Scientist: The target is a MaoC-like domain-containing protein from Pseudomonadota.

Target sequence: MSHAPLKPGAAFAFRKTMTVAEQAMFTGISGNLGGLYVDAVRARKAGASNMVAFELAVGGLATTCLSQLGGPTRRIGSIALNFAAPVIVGESVEAKAEIVSVAGEEAVCRVTCTLSPSGATVVDGTATLVPFTKA

Starting minibinder: SSSSEEDEELSEQLVDDLIRKLLKILLEFLNDPGRDPKKTKKKMRKAAKKAVKKARKLGLSEETIDRLKEQRKNYEQAVDQIASQ

Modelled complex:
Amino acid sequence: MSHAPLKPGAAFAFRKTMTVAEQAMFTGISGNLGGLYVDAVRARKAGASNMVAFELAVGGLATTCLSQLGGPTRRIGSIALNFAAPVIVGESVEAKAEIVSVAGEEAVCRVTCTLSPSGATVVDGTATLVPFTKA
Amino acid sequence: SSSSEEDEELSEQLVDDLIRKLLKILLEFLNDPGRDPKKTKKKMRKAAKKAVKKARKLGLSEETIDRLKEQRKNYEQAVDQIASQ
């Protein structure tokens, strides 16, 4: 089976602002009603300036980058993320993924998310791209 | 005091209860092939109005009222963002 070619050094970036709409949609996906994420008053009591964006929603921006690199016939095989700093609702995040190595039809990628405009790293990690195989 | 702590627990319960109702309304909107953002937002406003009325009956603060209204606004914004697609 032929898949899109994987090239070490290939990269893709994606930027998005984390808004209250993203919070509502991810609450629906996850069922997570943690006060830090859904209630600005509870977030402020915890020391945040506003509601905190869900960590996996922020990290999920990298999956856009990974899908572009892997093409239509690959999936994420694994993903490991460190959530180095919180993102506050209203902030913009740039996700980036880069192919570090290729083995056969699989790739290892580095992923990062940084705040825009400060450039501070909020997510750092790795992922693999693997061919989608039917059961 | 213990009364202030009880009021905050009630406020958090009311906020969470409203979020669950708003989520149900949002999910129904997303799953409806003929979805109507205006009708959906009207349902969200009705749910929030009931929560505000309950908060006032319980004597909870204006901060609690504002928290409930903010939840309605957040969910209406999600409807608008989806509808623009």

Colleague: All structures and binding effects here are a model's predictions, not measurements.

Scientist: Rate phenylalanine in place of the binder's Leu27 with isoleucine in place of Asn74: helps, hurts, or neutral?

Colleague: It is predicted to help, and becomes the reference. Phe27, in the binder's first helix, reaches target Gly28, where leucine had no steady contact. Ile74, in the third helix, keeps target Val20 and adds Met51. Both plausibly suit these nonpolar surfaces, though their effects can't be separated.

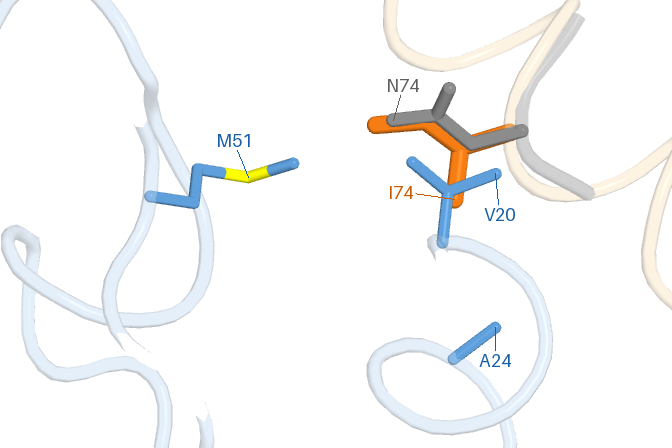
Isoleucine in place of Asn74 near target Val20, Ala24 and Met51, with the old side chain gray, the new orange and the target blue. Dashes in these pictures mark polar contacts in a single prediction; some don't hold up in repeat predictions, and the text doesn't count them.

Scientist: How does a candidate fare with alanine in place of Arg67, aspartate in place of Tyr75, isoleucine in place of Gln77 and leucine in place of Ala78?

Colleague: Far worse, in prediction, with no dependable placement on the target. It gives up Arg67's salt bridge to target Asp39 and puts a charge where Tyr75 covered target Ala24, either of which could be costly.

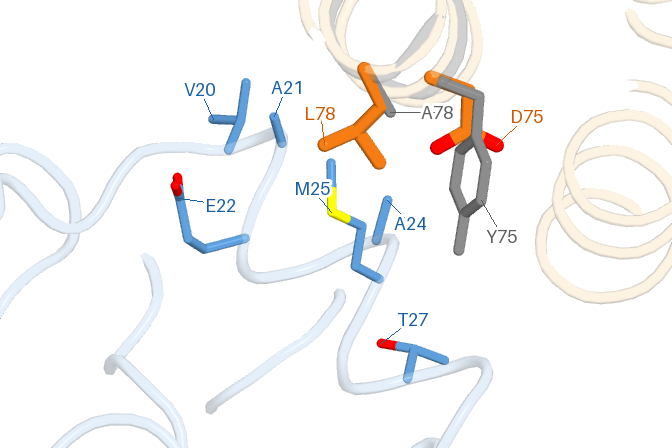
Leucine in place of Ala78 and aspartate in place of Tyr75, overlaid on the earlier pose near target Ala21 and Ala24.

Scientist: Where would you rank aspartate in place of Glu12, lysine in place of Arg67, valine in place of Ile74 and proline in place of Tyr75?

Colleague: Far below the reference in predicted binding, with an uncertain pose. Proline may disrupt the third helix, and lysine keeps arginine's charge but lacks its broad hydrogen-bonding group.

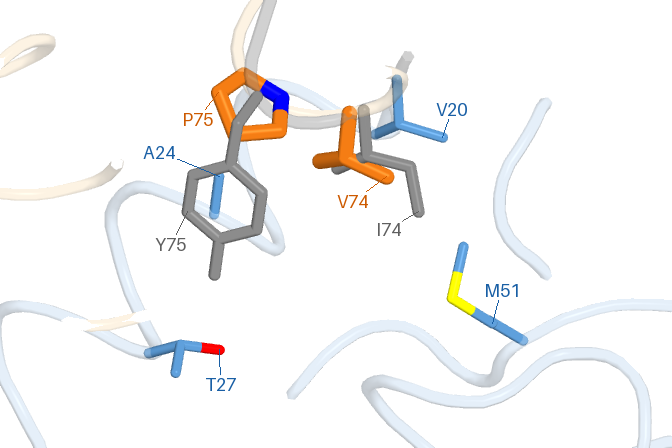
Valine in place of Ile74 and proline in place of Tyr75, near target Val20, Ala24 and Met51.

Scientist: Suppose we have glutamine in place of Val15, lysine in place of Asp16 and tyrosine in place of Arg67. Is the binder poorer?

Colleague: Yes, a much poorer one is expected, with no settled pose. Asp16 paired with target Arg42, and Arg67 with target Asp39. Neither replacement can form those salt bridges, but the blame can't be apportioned.

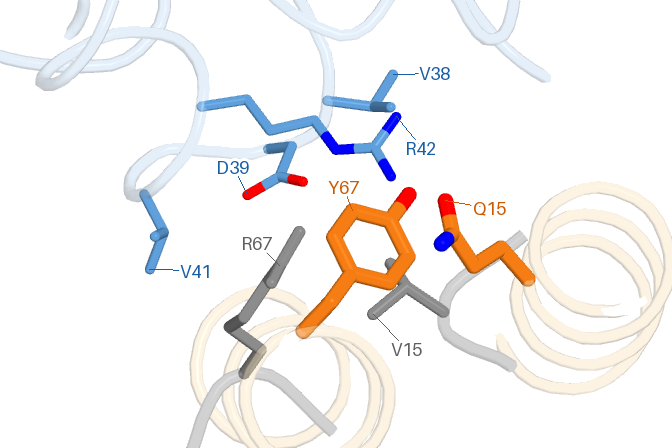
Tyrosine in place of Arg67 and glutamine in place of Val15, near target Asp39 and Arg42.

Scientist: Is binding stronger with aspartate in place of Glu12, lysine in place of Phe27 and isoleucine in place of Ala78?

Colleague: No, it is modelled as weaker, and the placement is unreliable. Lysine brings charge where phenylalanine lay against target Gly28, while branched isoleucine may crowd target Ala21.

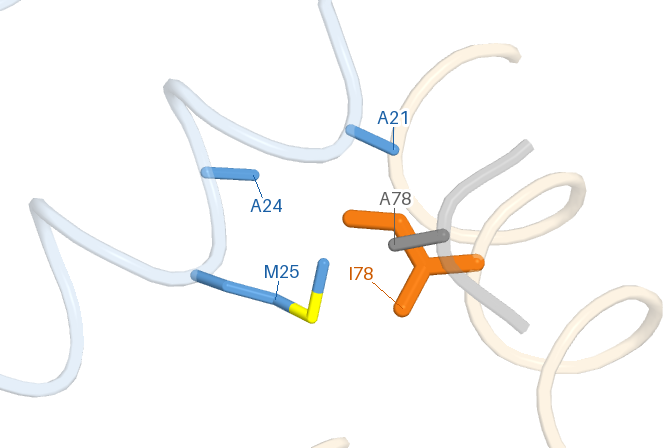
Isoleucine in place of Ala78, near target Ala21, Ala24 and Met25.

Scientist: Rate aspartate in place of Glu12, leucine in place of Val15, histidine in place of Leu23 and lysine in place of Arg67.

Colleague: It hurts badly in the prediction, leaving no convincing pose. Histidine's polar ring may fit target Thr27 and Gly28 less well than leucine, but Arg67 is also gone again.

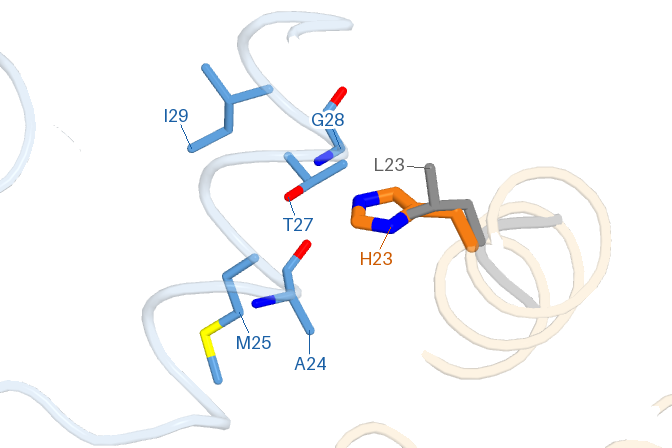
Histidine in place of Leu23, overlaid on the earlier pose near target Thr27 and Gly28.

Scientist: How about alanine in place of Glu9, aspartate in place of Glu12, isoleucine in place of Leu30 and glutamate in place of Gln81?

Colleague: That is predicted to fare better and becomes the reference. Asp12 adds a salt bridge to target Arg42, which glutamate only rested against. Positions 9 and 30 make no steady contact. Glu81 stays on target Ala21 but trades a hydrogen bond to target Glu22 for a like-charge encounter, so the contacts explain the gain only partly.

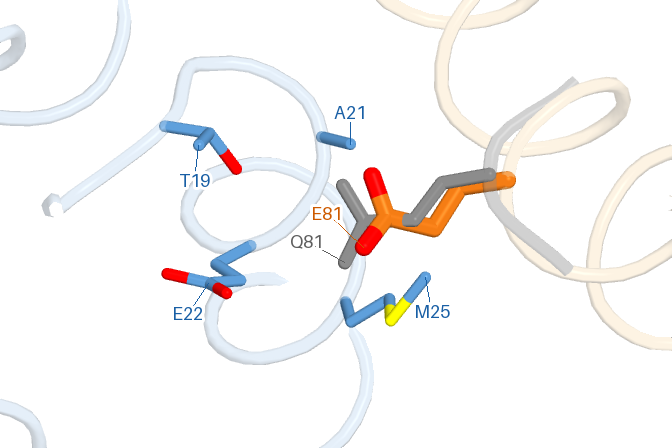
Glutamate in place of Gln81, near target Ala21 and Glu22.

Scientist: How should glutamate in place of Leu23, isoleucine in place of Leu26 and arginine in place of Glu81 rank?

Colleague: About level in predicted binding, so the reference stays. Glu23 keeps target Thr27 and hydrogen-bonds to the target's Gly28 backbone. Arg81 pairs with target Glu22 but nears the target's positive Lys16, and position 26 loses its faint touch on target Ala24. Gains and losses may cancel.

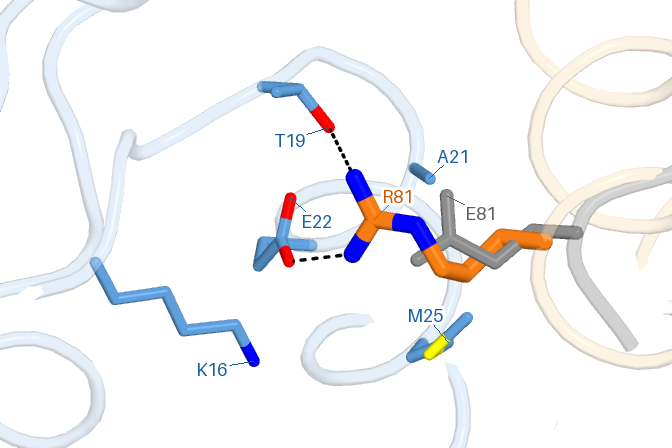
Arginine in place of Glu81, near target Lys16, Thr19 and Glu22.

Scientist: Would glutamine in place of Asp12, isoleucine in place of Arg67 and tryptophan in place of Ala78 make a poorer binder?

Colleague: Yes, far poorer by prediction, without a trustworthy pose. The neutral replacements can't form salt bridges to target Arg42 and Asp39, and tryptophan may be too bulky beside target Ala21.

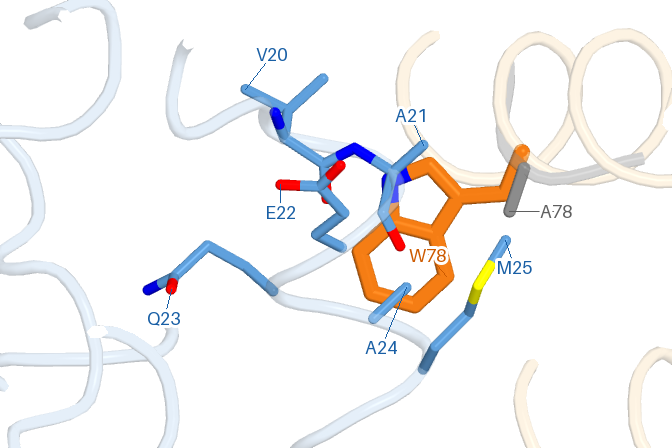
Tryptophan in place of Ala78, overlaid on the earlier pose near target Val20 and Ala21.

Scientist: Is a candidate stronger with lysine in place of Asp16, phenylalanine in place of Leu26 and valine in place of Ile82?

Colleague: Yes, it is predicted stronger, and is the new reference. Where leucine grazed target Ala24, Phe26 covers target Ala21, Ala24 and Met25, plausibly burying more nonpolar surface, although Val82 touches Met25 less. Binder Lys16 keeps target Leu33 but loses the bridge to target Arg42. Binder Glu8 switches to Arg42 from target Lys45, which now pairs with binder Glu63.

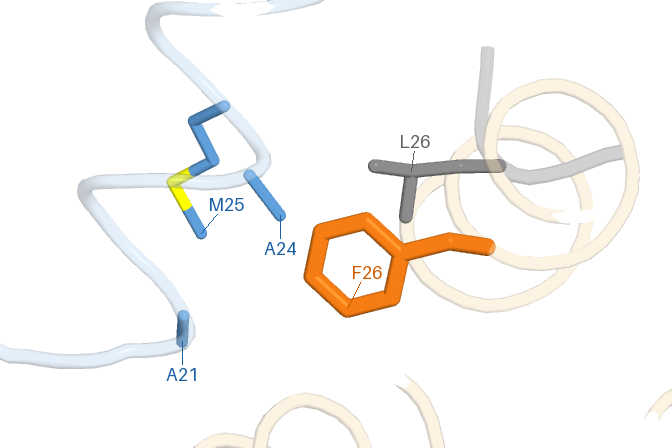
Phenylalanine in place of Leu26, near target Ala21, Ala24 and Met25.

Scientist: Rate proline in place of Ser4, alanine in place of Asn31 and lysine in place of Arg56.

Colleague: They help, by prediction, and are carried forward. None of these positions steadily touches the target before or after, so contacts don't explain it.

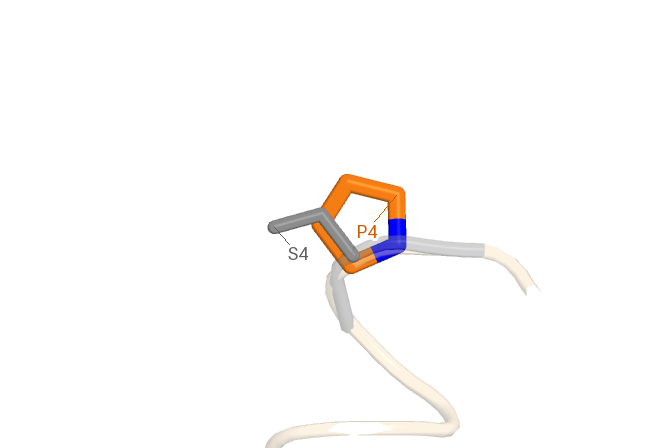
Proline in place of Ser4, with no target residue close enough to draw.

Scientist: How does the binder fare with alanine in place of Ile19 and asparagine in place of Glu81?

Colleague: Far worse, as modelled. Alanine loses isoleucine's packing against target Val38, presumably being too short. Asn81 keeps target Ala21 and gains a hydrogen bond to target Thr19, but drops the packing and backbone hydrogen bond that Glu81 by now makes with target Val20. Binder Phe26 and Ile30 also lose contacts.

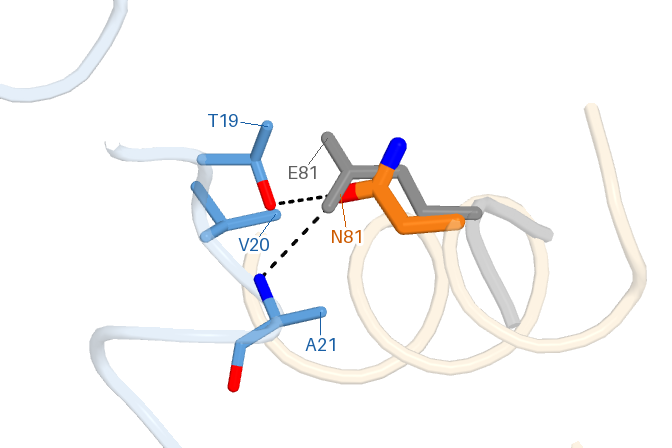
Asparagine in place of Glu81, near target Thr19, Val20 and Ala21.

Scientist: Where do leucine in place of Ser2, phenylalanine in place of Leu22 and leucine in place of Val52 rank?

Colleague: Above the reference in predicted binding, and this candidate takes over. Neither old nor new residues make steady target contact. An effect on the binder's own fold is possible, but that is a guess.

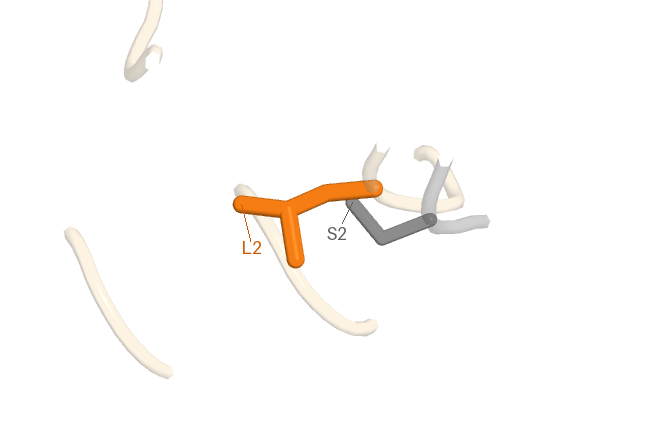
Leucine in place of Ser2, with no target residue close enough to draw.

Scientist: Suppose leucine in place of Arg20, phenylalanine in place of Arg67 and alanine in place of Glu81 are present. Is it poorer?

Colleague: Yes, it is expected to be much poorer, and its pose is unresolved. Arg20 lay against target Leu33. The other mutations remove the salt bridge to target Asp39 and the backbone hydrogen bonds to target Val20 and Ala21, which nonpolar side chains can't supply.

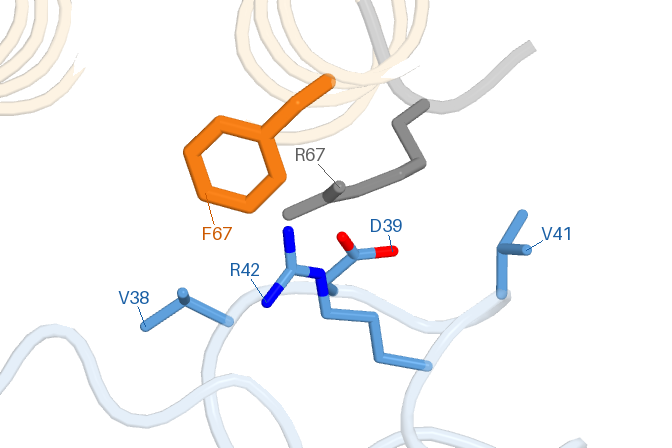
Phenylalanine in place of Arg67, near target Asp39, Val41 and Arg42.

Scientist: Does it bind more strongly with leucine in place of Phe27, methionine in place of Glu63 and threonine in place of Arg67?

Colleague: No, the prediction is far weaker. Leu27 loses target Met25 and Gly28. Met63 still rests on target Lys45 but forfeits salt bridges to it and target Arg42, and Thr67 only brushes target Asp39 and Val41. Binder Asp12 loses its bridge too, suggesting the charged network is unravelling.

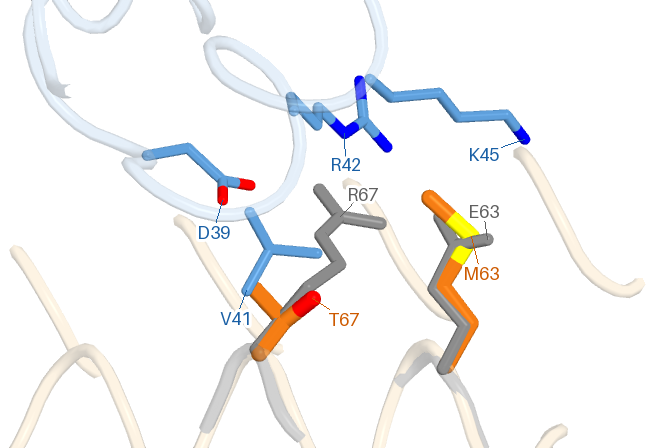
Methionine in place of Glu63 and threonine in place of Arg67, near target Asp39, Arg42 and Lys45.

Scientist: Rate tyrosine in place of Phe26, arginine in place of Glu63 and asparagine in place of Val82.

Colleague: They are predicted to hurt greatly. Arg63 sets a positive charge beside target Lys45 where glutamate made salt bridges, a likely cost. Tyr26 swaps packing on target Ala21 for a hydrogen bond to its backbone, while position 82 remains marginal.

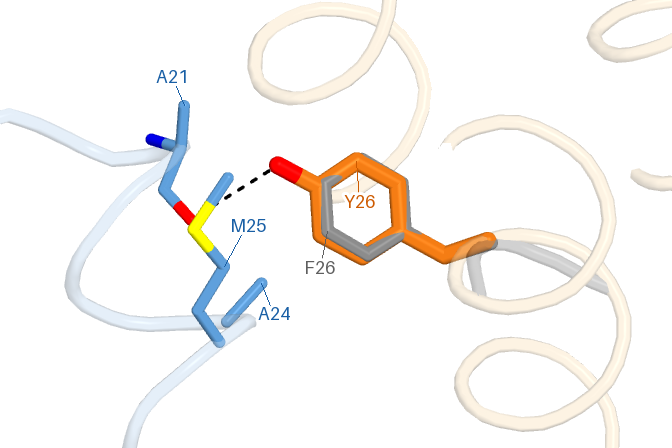
Tyrosine in place of Phe26, near target Ala21, Ala24 and Met25.

Scientist: How do glutamate in place of Arg67, leucine in place of Ala78 and histidine in place of Glu81 fare?

Colleague: Far worse in the model, with no credible placement. Glu67 would face the like charge of target Asp39, and the other mutations may disturb the close fit on target Val20 and Ala21.

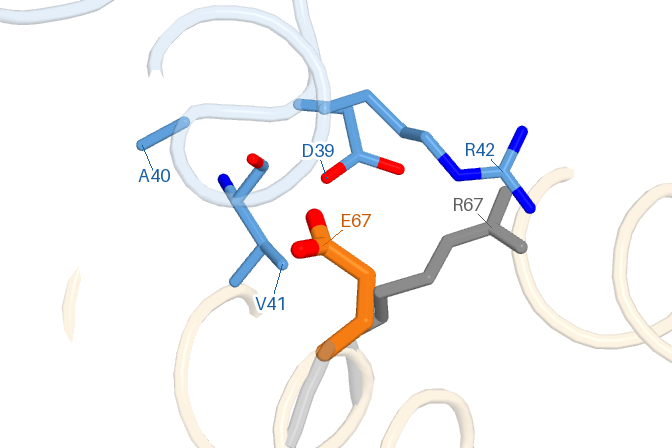
Glutamate in place of Arg67, overlaid on the earlier pose near target Asp39 and Arg42.

Scientist: How would you rank arginine in place of Ile30 with lysine in place of Glu81?

Colleague: Far below the reference in predicted binding. Arg30 still touches target Met25, but brings charge to a nonpolar contact. Lys81 lies against target Thr19 and Ala21 without glutamate's backbone hydrogen bonds. Since Arg81 appeared in a level candidate earlier, positive charge there may not be the whole explanation.

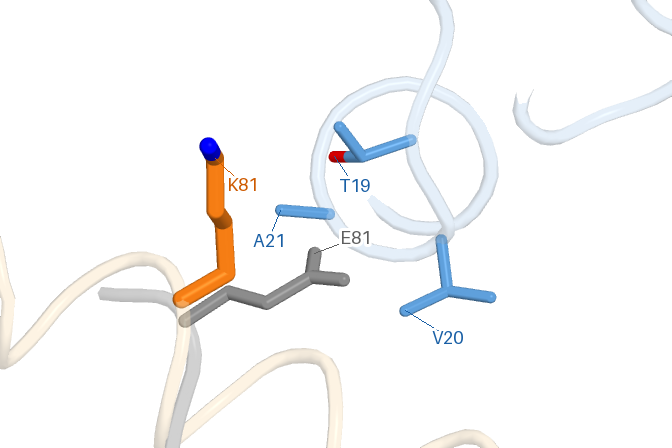
Lysine in place of Glu81, near target Thr19, Val20 and Ala21.

Scientist: Which design is best overall?

Colleague: The candidate that added Leu2, Phe22 and Leu52. It is predicted to bind far better than the start, with a confidently modelled interface.

Final sequence: SLSPEEDEALSDQLVKDLIRKFLKIFFEFIADPGRDPKKTKKKMRKAAKKALKKAKKLGLSEETIDRLKEQRKIYEQAVDEVASQ

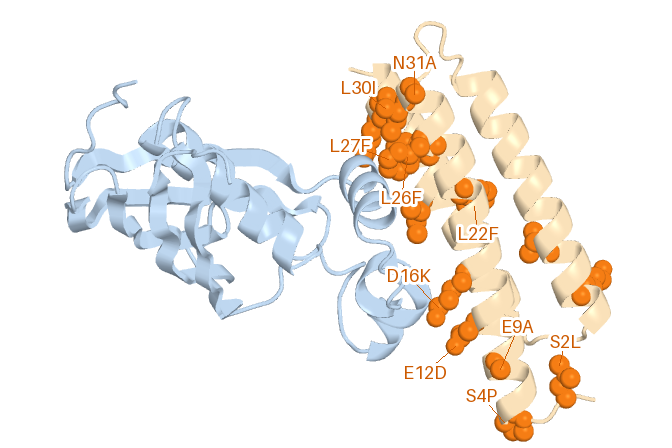
The final complex, target pale blue and binder pale orange, with side chains that differ from the start as orange spheres.

Scientist: What does this target want from a binder?

Colleague: The predictions favor nonpolar packing beside a charged network. On the binder's first helix, Phe26, Phe27, Ile30 and Leu23 cover the target's stretch from Ala21 to Gly28, and Ile19 meets target Val38. On the third, Ile74 meets target Met51, Tyr75 covers target Ala24, and small Ala78 sits against target Val20 and Ala21, whose backbone hydrogen-bonds to binder Glu81.

Acidic residues at binder positions 8, 12, 63 and 70 complement target Arg42, Arg44 and Lys45, while binder Arg67 pairs with target Asp39. Every candidate replacing Arg67, even with lysine, or enlarging Ala78 ranks lower. The predictions also discourage shrinking Ile19, removing the acid at 63, or putting charge at 27, 30 or 75. These mutations always come in groups, so each individual preference remains an inference.